# Side-chain replacements in a minibinder for a DJ-1/PfpI domain protein

The target is a DJ-1/PfpI domain-containing protein from Desulfovibrionales.

Target sequence: MAEKKAILLLAPELNLNAASEALDKLRKKAALLPNACKDGLEARAAALGAKTVDTSALTEQNEEAFLLLKGGEAELAAILEYADRRTLVVVAGADAVAFYGLAVNGKAGAVERAVSAEDIALTIATIADLPITAECTGGIVYQVMKNPNLKLDEIRKLKEALLRMESVIQRDNREPWDKHDCA

Starting binder: GAELAELLRRMKNVLNRAPGVESRRERRELLREAEIVQRIFRRLRGSGSPDLQALRARFRILVQILEQ

Structure prediction before any mutation:
Amino acid sequence: MAEKKAILLLAPELNLNAASEALDKLRKKAALLPNACKDGLEARAAALGAKTVDTSALTEQNEEAFLLLKGGEAELAAILEYADRRTLVVVAGADAVAFYGLAVNGKAGAVERAVSAEDIALTIATIADLPITAECTGGIVYQVMKNPNLKLDEIRKLKEALLRMESVIQRDNREPWDKHDCA
Amino acid sequence: GAELAELLRRMKNVLNRAPGVESRRERRELLREAEIVQRIFRRLRGSGSPDLQALRARFRILVQILEQ
């Protein structure tokens, strides 16, 4: 089963509203954030484990969960050809940030909510199941997401985390004969 | 010890109630319980393991979802 993957393209000179085959494909099904502050987005992505690569790394053998590319329309075209139904594509352009693919509300159009780089990064991590740390201080941009199960999915993840914490506590509190667990 | 056990107990209660919350009153009550959990997290912040810090971050996301 293919794992979720997030790809962030930093394209500061790419106008997402311009006409081209790749941009038309993106806009047809993207949720767009025209009021996004992108300052610090690269640093936030790196903190979430993003690996900076070029398009040669866009292969079936690449198992990284979060890739970062820098470029423009050529890179966008390559990313869109590579992406599958389990891939989240985020494009930080000159005029907007676009969310496309996995769990994205393709009918959202332009979402006028003002967002920060922290909001974008947390939203990427939530969609792609990336590790969340205390440094993840933003809010989820629900308006770009189609996932009606967001509440249930987060409850599941929290229950799994809680079980891990409880199991550590139980192991520490076990009587000595229980510490070796008859596995 | 005791404060961590209380955190997990209260958090489990929130997680068990959250799927079934339908009314505005129920949501407000659940959010008040979640606030108690967040206060316990803040008291544990300086002594918490990386796992505890990650759990806090993920719980904050659930609270945001419940607030919308």

All structures and binding outcomes here are predictions from a modelled interface, not measurements.

## Helix 3 and its neighbours

Note: S47Y/Q53S/A54E is expected to strengthen the complex greatly. Binder Ala54 only grazes target Ile132, whereas Glu54 rests against target Ala161 and forms a salt bridge with Arg164. Ser53 hydrogen-bonds to the backbone of target Ala134, which Gln53 merely brushes, and Tyr47 makes slight contact with target Met165. The new polar pairings plausibly drive the gain, though no replacement is tested alone. This variant becomes the working design.

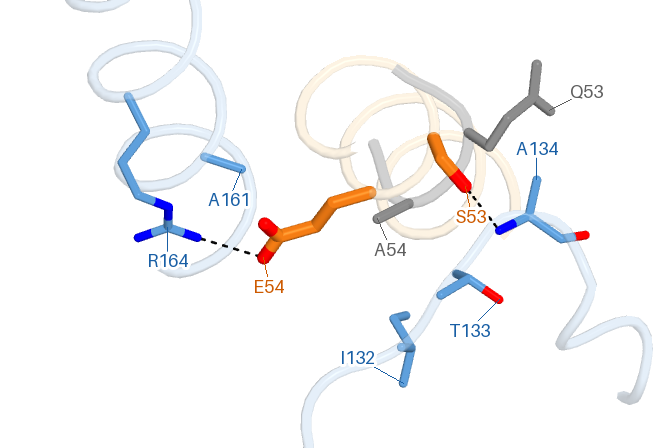
A54E and Q53S near target Ala134, Ala161 and Arg164, with old side chains gray, new ones orange and target residues blue. Only one of the repeated predictions is pictured each time, with dashes for its possible hydrogen bonds; the text counts only contacts that most of the models share.

In the A5F/I61K variant, predicted recognition of the target is far poorer. Binder Ile61 sits against target Leu122, Ile140 and Glu154. Lys61 gives up the two hydrophobic partners for backbone hydrogen bonds and a salt bridge with target Asp129, while Ser53 loses its bonds to Ala134. Phe5 newly reaches target Cys182. A charge in this greasy site may cost more than its bonds repay, and the working design stands.

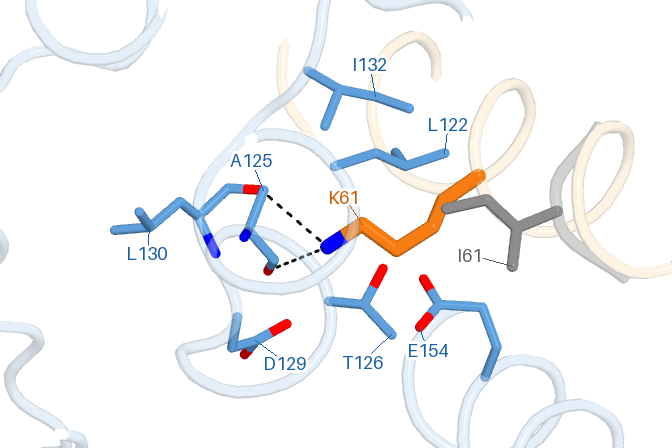
I61K among target Leu122, Asp129, Ile132 and Glu154.

Here's what L55N/R58V does to this binder: it lowers predicted affinity sharply. Binder Leu55 normally covers target Ala161, Leu162 and Met165, while Arg58 lies along Ile132, Lys157 and Leu158 and pairs with Glu154. The variant cannot be placed reliably on the target, so its contacts are unknown. Losing hydrophobic cover and a salt bridge together is a likely cause, and it is set aside.

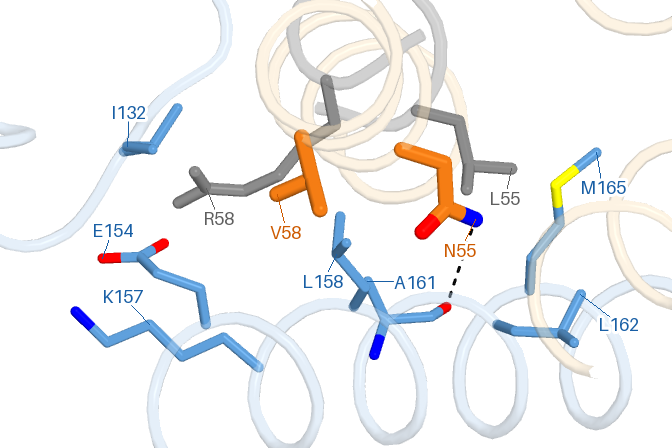
R58V and L55N, shown with target Glu154, Leu158, Leu162 and Met165.

## Helix 1 and the ends of helix 3

Quick pass on L15F/R56W/Q68M: it seems to hurt predicted binding. Binder Leu15 touches target Ile155, Leu158 and Lys159; Phe15 trades Ile155 for Leu162, and binder Ala18 also loses Ile155. Trp56 and Met68 keep their predecessors' target partners, Ala134 and Tyr142. The ring at 15 may be too bulky for a close fit, and the variant is dropped.

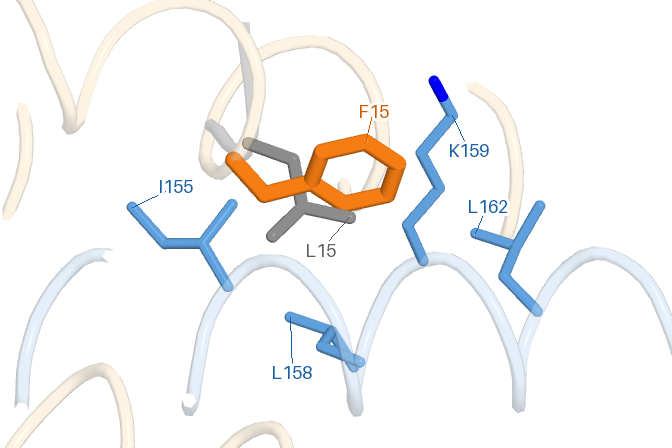
L15F beside target Ile155, Leu158, Lys159 and Leu162.

Our model suggests that G1S/D51E enhances recognition of the target. Binder position 1 makes no lasting contact either way. Glu51 keeps the contact Asp51 has with target Met165 and extends to Val168, so its extra methylene may help cover this nonpolar surface. Both replacements join the working design.

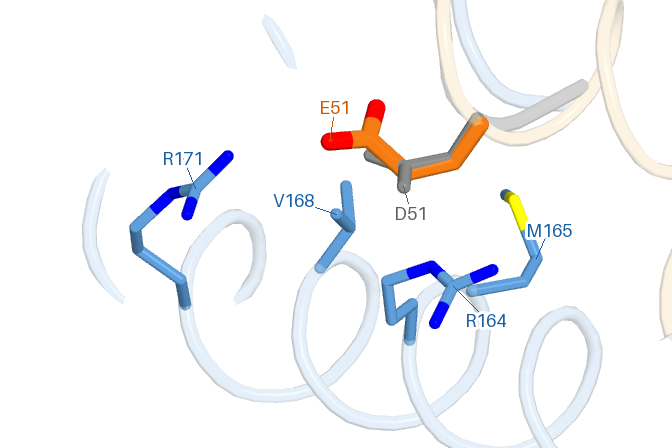
D51E near target Met165 and Val168.

## The middle and C-terminal end of helix 3

Note: I65Q/L66Q is expected to weaken the complex severely. Binder Ile65 nestles against target Leu150, Lys151 and Glu154. Gln65 gains a hydrogen bond to Tyr142 but leaves Leu150 and Glu154, and Gln66 loses leucine's faint contact with Lys151. Binder Ala18 also lets go of target Lys151 and Ile155. A polar amide seems a poor substitute for isoleucine here, and neither replacement is kept.

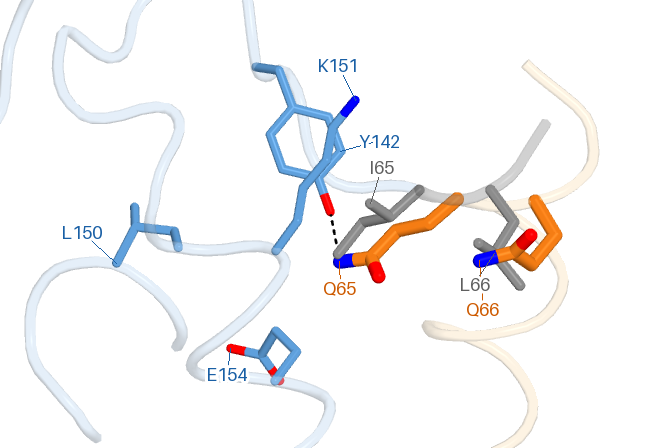
I65Q and L66Q by target Tyr142, Leu150 and Lys151.

In the A18Y/L55D/R58K variant, modelled recognition is much poorer. Binder Tyr18 exchanges alanine's backbone bond to target Lys151 for bonds to Asn149 and Leu150. Asp55 pairs with target Arg164 but leaves Leu162, and Lys58 retains the bridge to Glu154. The binder shifts, breaking the salt bridge between its Lys12 and target Glu166. Bulk at 18 or charge at 55 could be responsible; the working design is unchanged.

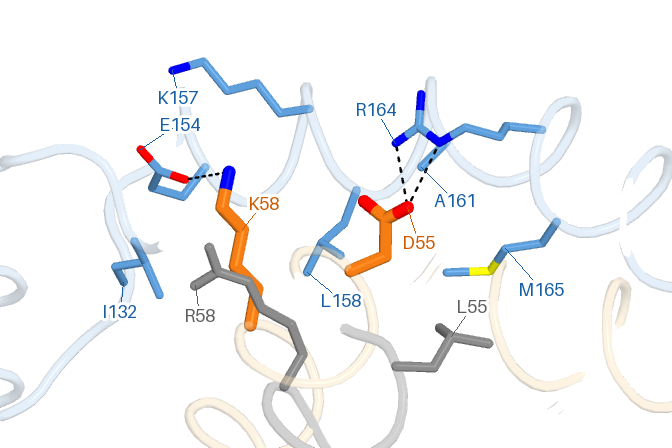
R58K and L55D facing target Glu154, Leu158, Arg164 and Met165.

Here's what E54T/R60I/I61M does: it cuts predicted affinity steeply. Binder Thr54 cannot make glutamate's salt bridge with target Arg164. Arg60 hydrogen-bonds to the target backbone from Cys136 to Gly138, whereas Ile60 has no side-chain donor and falls out of contact. Met61 still finds target Leu122 and Ile140, so the lost polar anchors are the likelier cause. The variant is discarded.

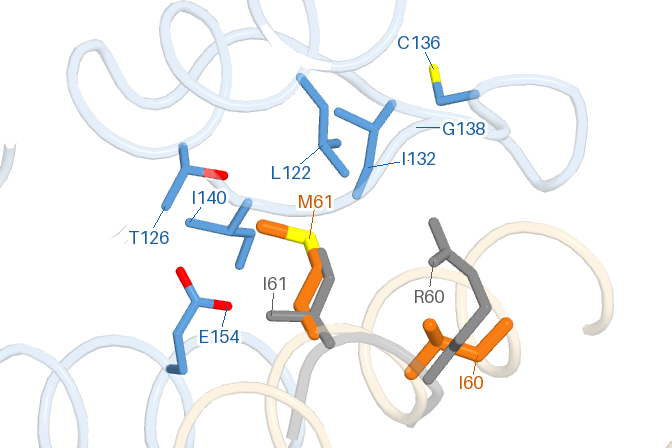
I61M and R60I near target Leu122, Cys136, Gly138 and Ile140.

Quick pass on R17A/R56A: it seems to hurt binding in the model. Binder Arg56 leans on target Ala134, which Ala56 does not reach, and position 17 has no stable partner before or after. That small loss may contribute, but the contacts explain little. Both arginines stay.

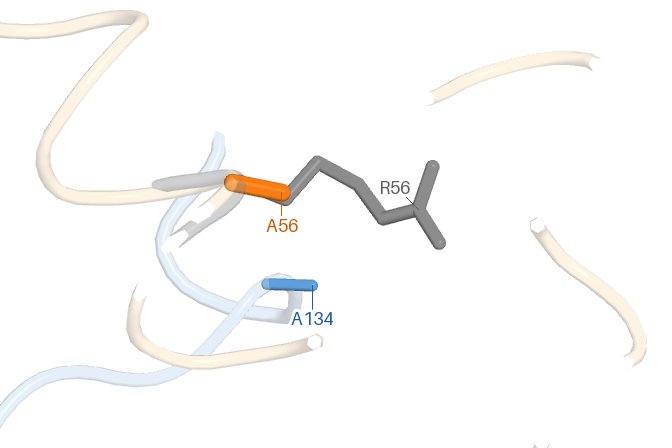
R56A next to target Ala134.

Our model suggests that L55A/R58K strongly hinders recognition. Binder Ala55 only skims the target patch around Leu162 and Met165 that leucine covers. Lys58 moves toward that patch and abandons target Glu154. The variant is rejected, and a need for leucine's hydrophobic bulk would fit all the substitutions at 55, although each comes with a change at 58.

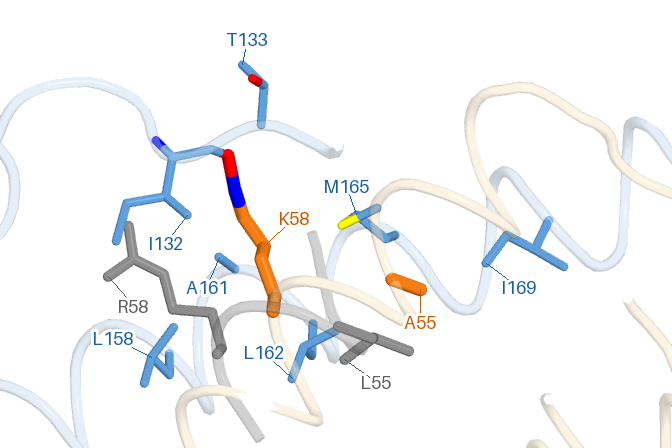
R58K and L55A with target Ile132, Leu158, Leu162 and Met165.

## Contacts around target Ile132 and the 150–170 helix

Note: A5M/L8A/A57G is expected to leave the complex about as stable as before. Binder Met5 brushes target Ile169 and Asn173, where alanine makes no lasting contact. Ala8 touches target Glu166 but loses leucine's light contacts with Leu162, Met165 and Ile169. Gly57 sits more loosely than alanine against target Ile132 and Thr133. Small gains and losses may cancel, and the working design stays.

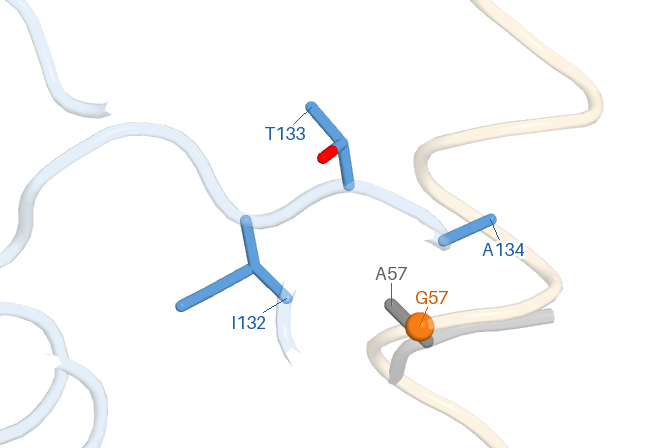
A57G beside target Ile132, Thr133 and Ala134.

In the R58W/I65T variant, predicted recognition is poorer. Binder Trp58 keeps arginine's contacts with target Ile132, Lys157 and Leu158 and adds Thr126, but cannot form the salt bridge with Glu154. Thr65 hydrogen-bonds to that glutamate while losing target Leu150, as Gln65 does. Either loss could explain the decline, and the variant is not adopted.

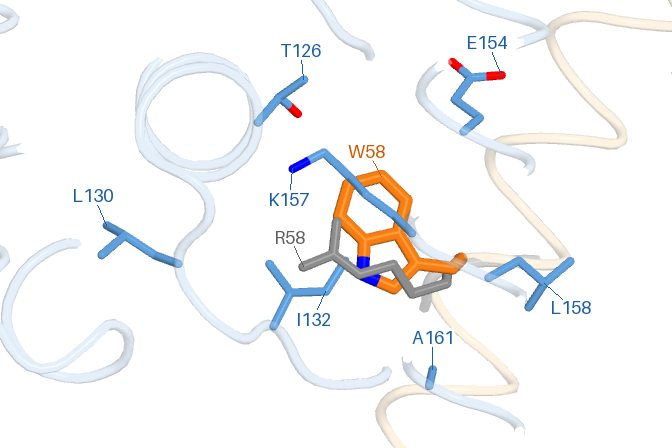
R58W among target Thr126, Ile132, Glu154 and Leu158.

Here's what A5M/A57G does: it raises predicted affinity. Binder Met5 now settles against target Ile169, adding a hydrophobic contact that alanine lacks, while Gly57 again only skims the Ile132 loop. Their shares of the gain cannot be separated. The earlier variant with this pair differs only by L8A, so Leu8 appears useful despite its light contacts. The pair enters the working design.

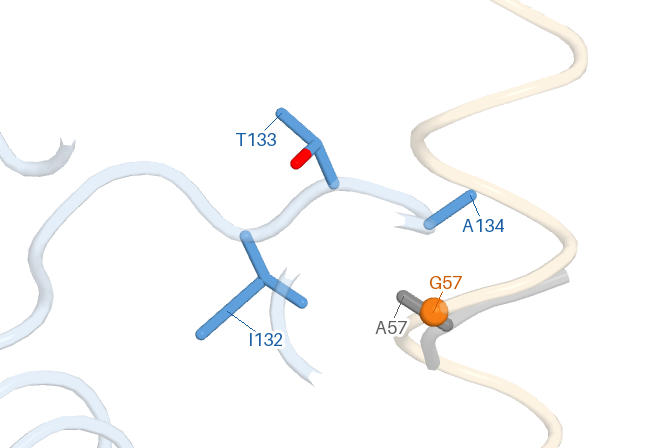
A57G against the target loop from Ile132 to Ala134.

Quick pass on K12S/L66Q: it seems roughly neutral for predicted binding. Binder Ser12 loses lysine's salt bridge with target Glu166 and most of its contact with Leu162, while Gln66 turns a faint touch on target Lys151 into a hydrogen bond. These effects may offset each other, and neither replacement is kept. The tolerance of Gln66 here points to position 65 as the likelier problem in I65Q/L66Q.

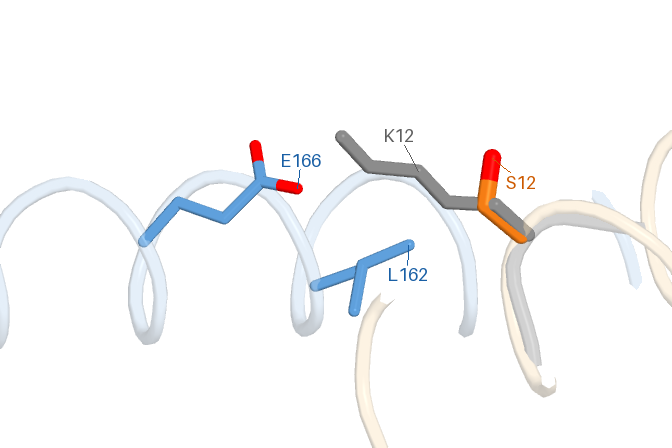
K12S opposite target Leu162 and Glu166.

## The Ala134 loop and the core of the interface

Our model suggests that R60E/Q68Y greatly hinders recognition. In the working design, binder Arg60 donates hydrogen bonds to the backbone of target Ala134 and Cys136. Glu60, like Ile60, cannot do so and loses contact. Tyr68 touches target Tyr142 just as glutamine does, so position 60 is the main suspect. The variant is dropped.

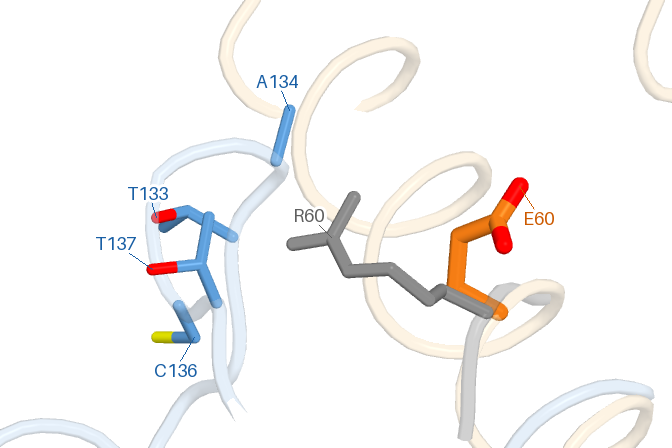
R60E near target Ala134, Cys136 and Thr137.

Note: S53D/L62F is expected to weaken the complex considerably. Binder Asp53 still touches target Ala134 but loses serine's hydrogen bonds, and Arg56 slips off the same residue. A carboxylate is a poor partner for a backbone carbonyl. Phe62 keeps leucine's target partners, Ile155 and Leu158, so the contacts reveal no cost there. Neither replacement is retained.

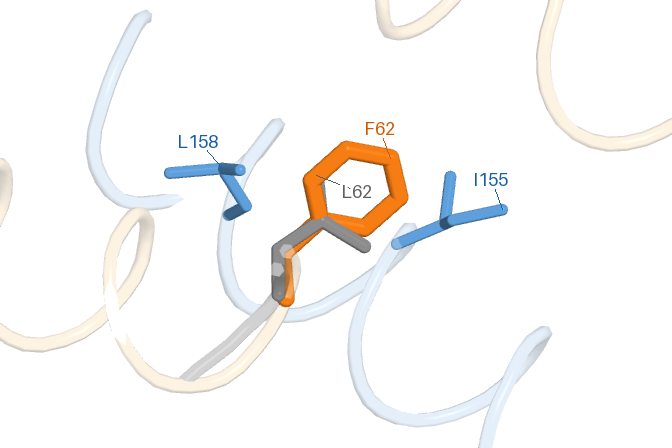
L62F against target Ile155 and Leu158.

In the L52V/E54Q/L62F variant, predicted recognition is far poorer. Binder Val52 meets target Met165 more firmly than leucine does, but neutral Gln54 leaves target Ala161 and the salt bridge with Arg164. Together with Thr54, this suggests that the charge matters. Phe62 again keeps its partners, yet its presence in both large declines leaves room for a hidden steric cost. The working design stands.

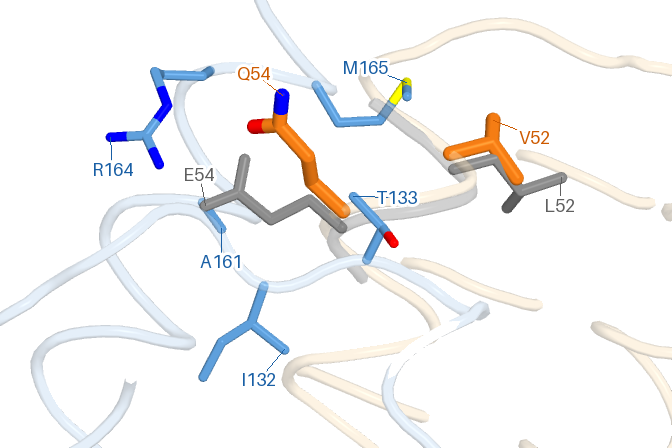
E54Q and L52V near target Ala161, Arg164 and Met165.

## What the target asks of a binder

The best design overall carries G1S/A5M/S47Y/D51E/Q53S/A54E/A57G. It has a confidently modelled interface and is predicted to bind far better than the starting binder.

Final binder: SAELMELLRRMKNVLNRAPGVESRRERRELLREAEIVQRIFRRLRGYGSPELSELRGRFRILVQILEQ

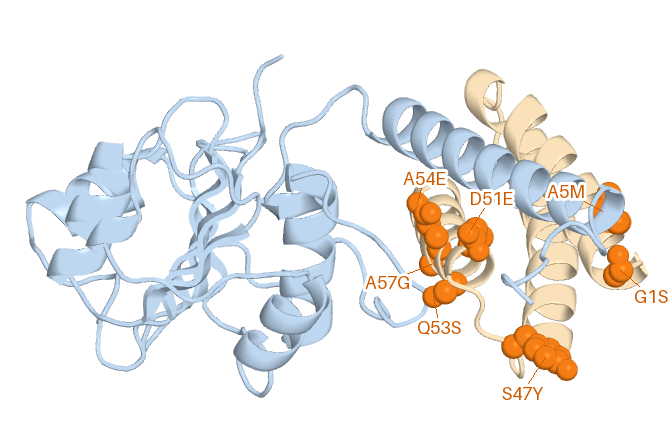
The final complex, with the target pale blue, the binder pale orange and side chains that differ from the start as orange spheres.

The predictions favor hydrophobic cover along the target helix from Ile155 to Ile169, supplied by binder Leu15, Leu55 and Leu62 and extended by Leu4, Met5 and Leu8. They also favor isoleucine at binder positions 61 and 65, against target Leu122 and Leu150 respectively.

Around that core, they favor Glu54 opposite target Arg164, Arg58 opposite target Glu154, and Glu51 reaching target Val168. The target loop around Ala134 and Cys136 offers backbone partners that suit hydrogen-bond donors, namely a small serine at 53 and a long arginine at 60. Binder positions 12 and 66 look more tolerant.

Because most replacements are tested in groups, the cautions are inferences. The predictions favor avoiding polar or charged side chains at 55, 61 and 65, alanine at 8 or 55, aromatic rings at 15, 18, 58 and 62, neutral residues at 54, and acids at 53 or 60. New hydrogen bonds and salt bridges do not appear to make up for lost hydrophobic contact in the core.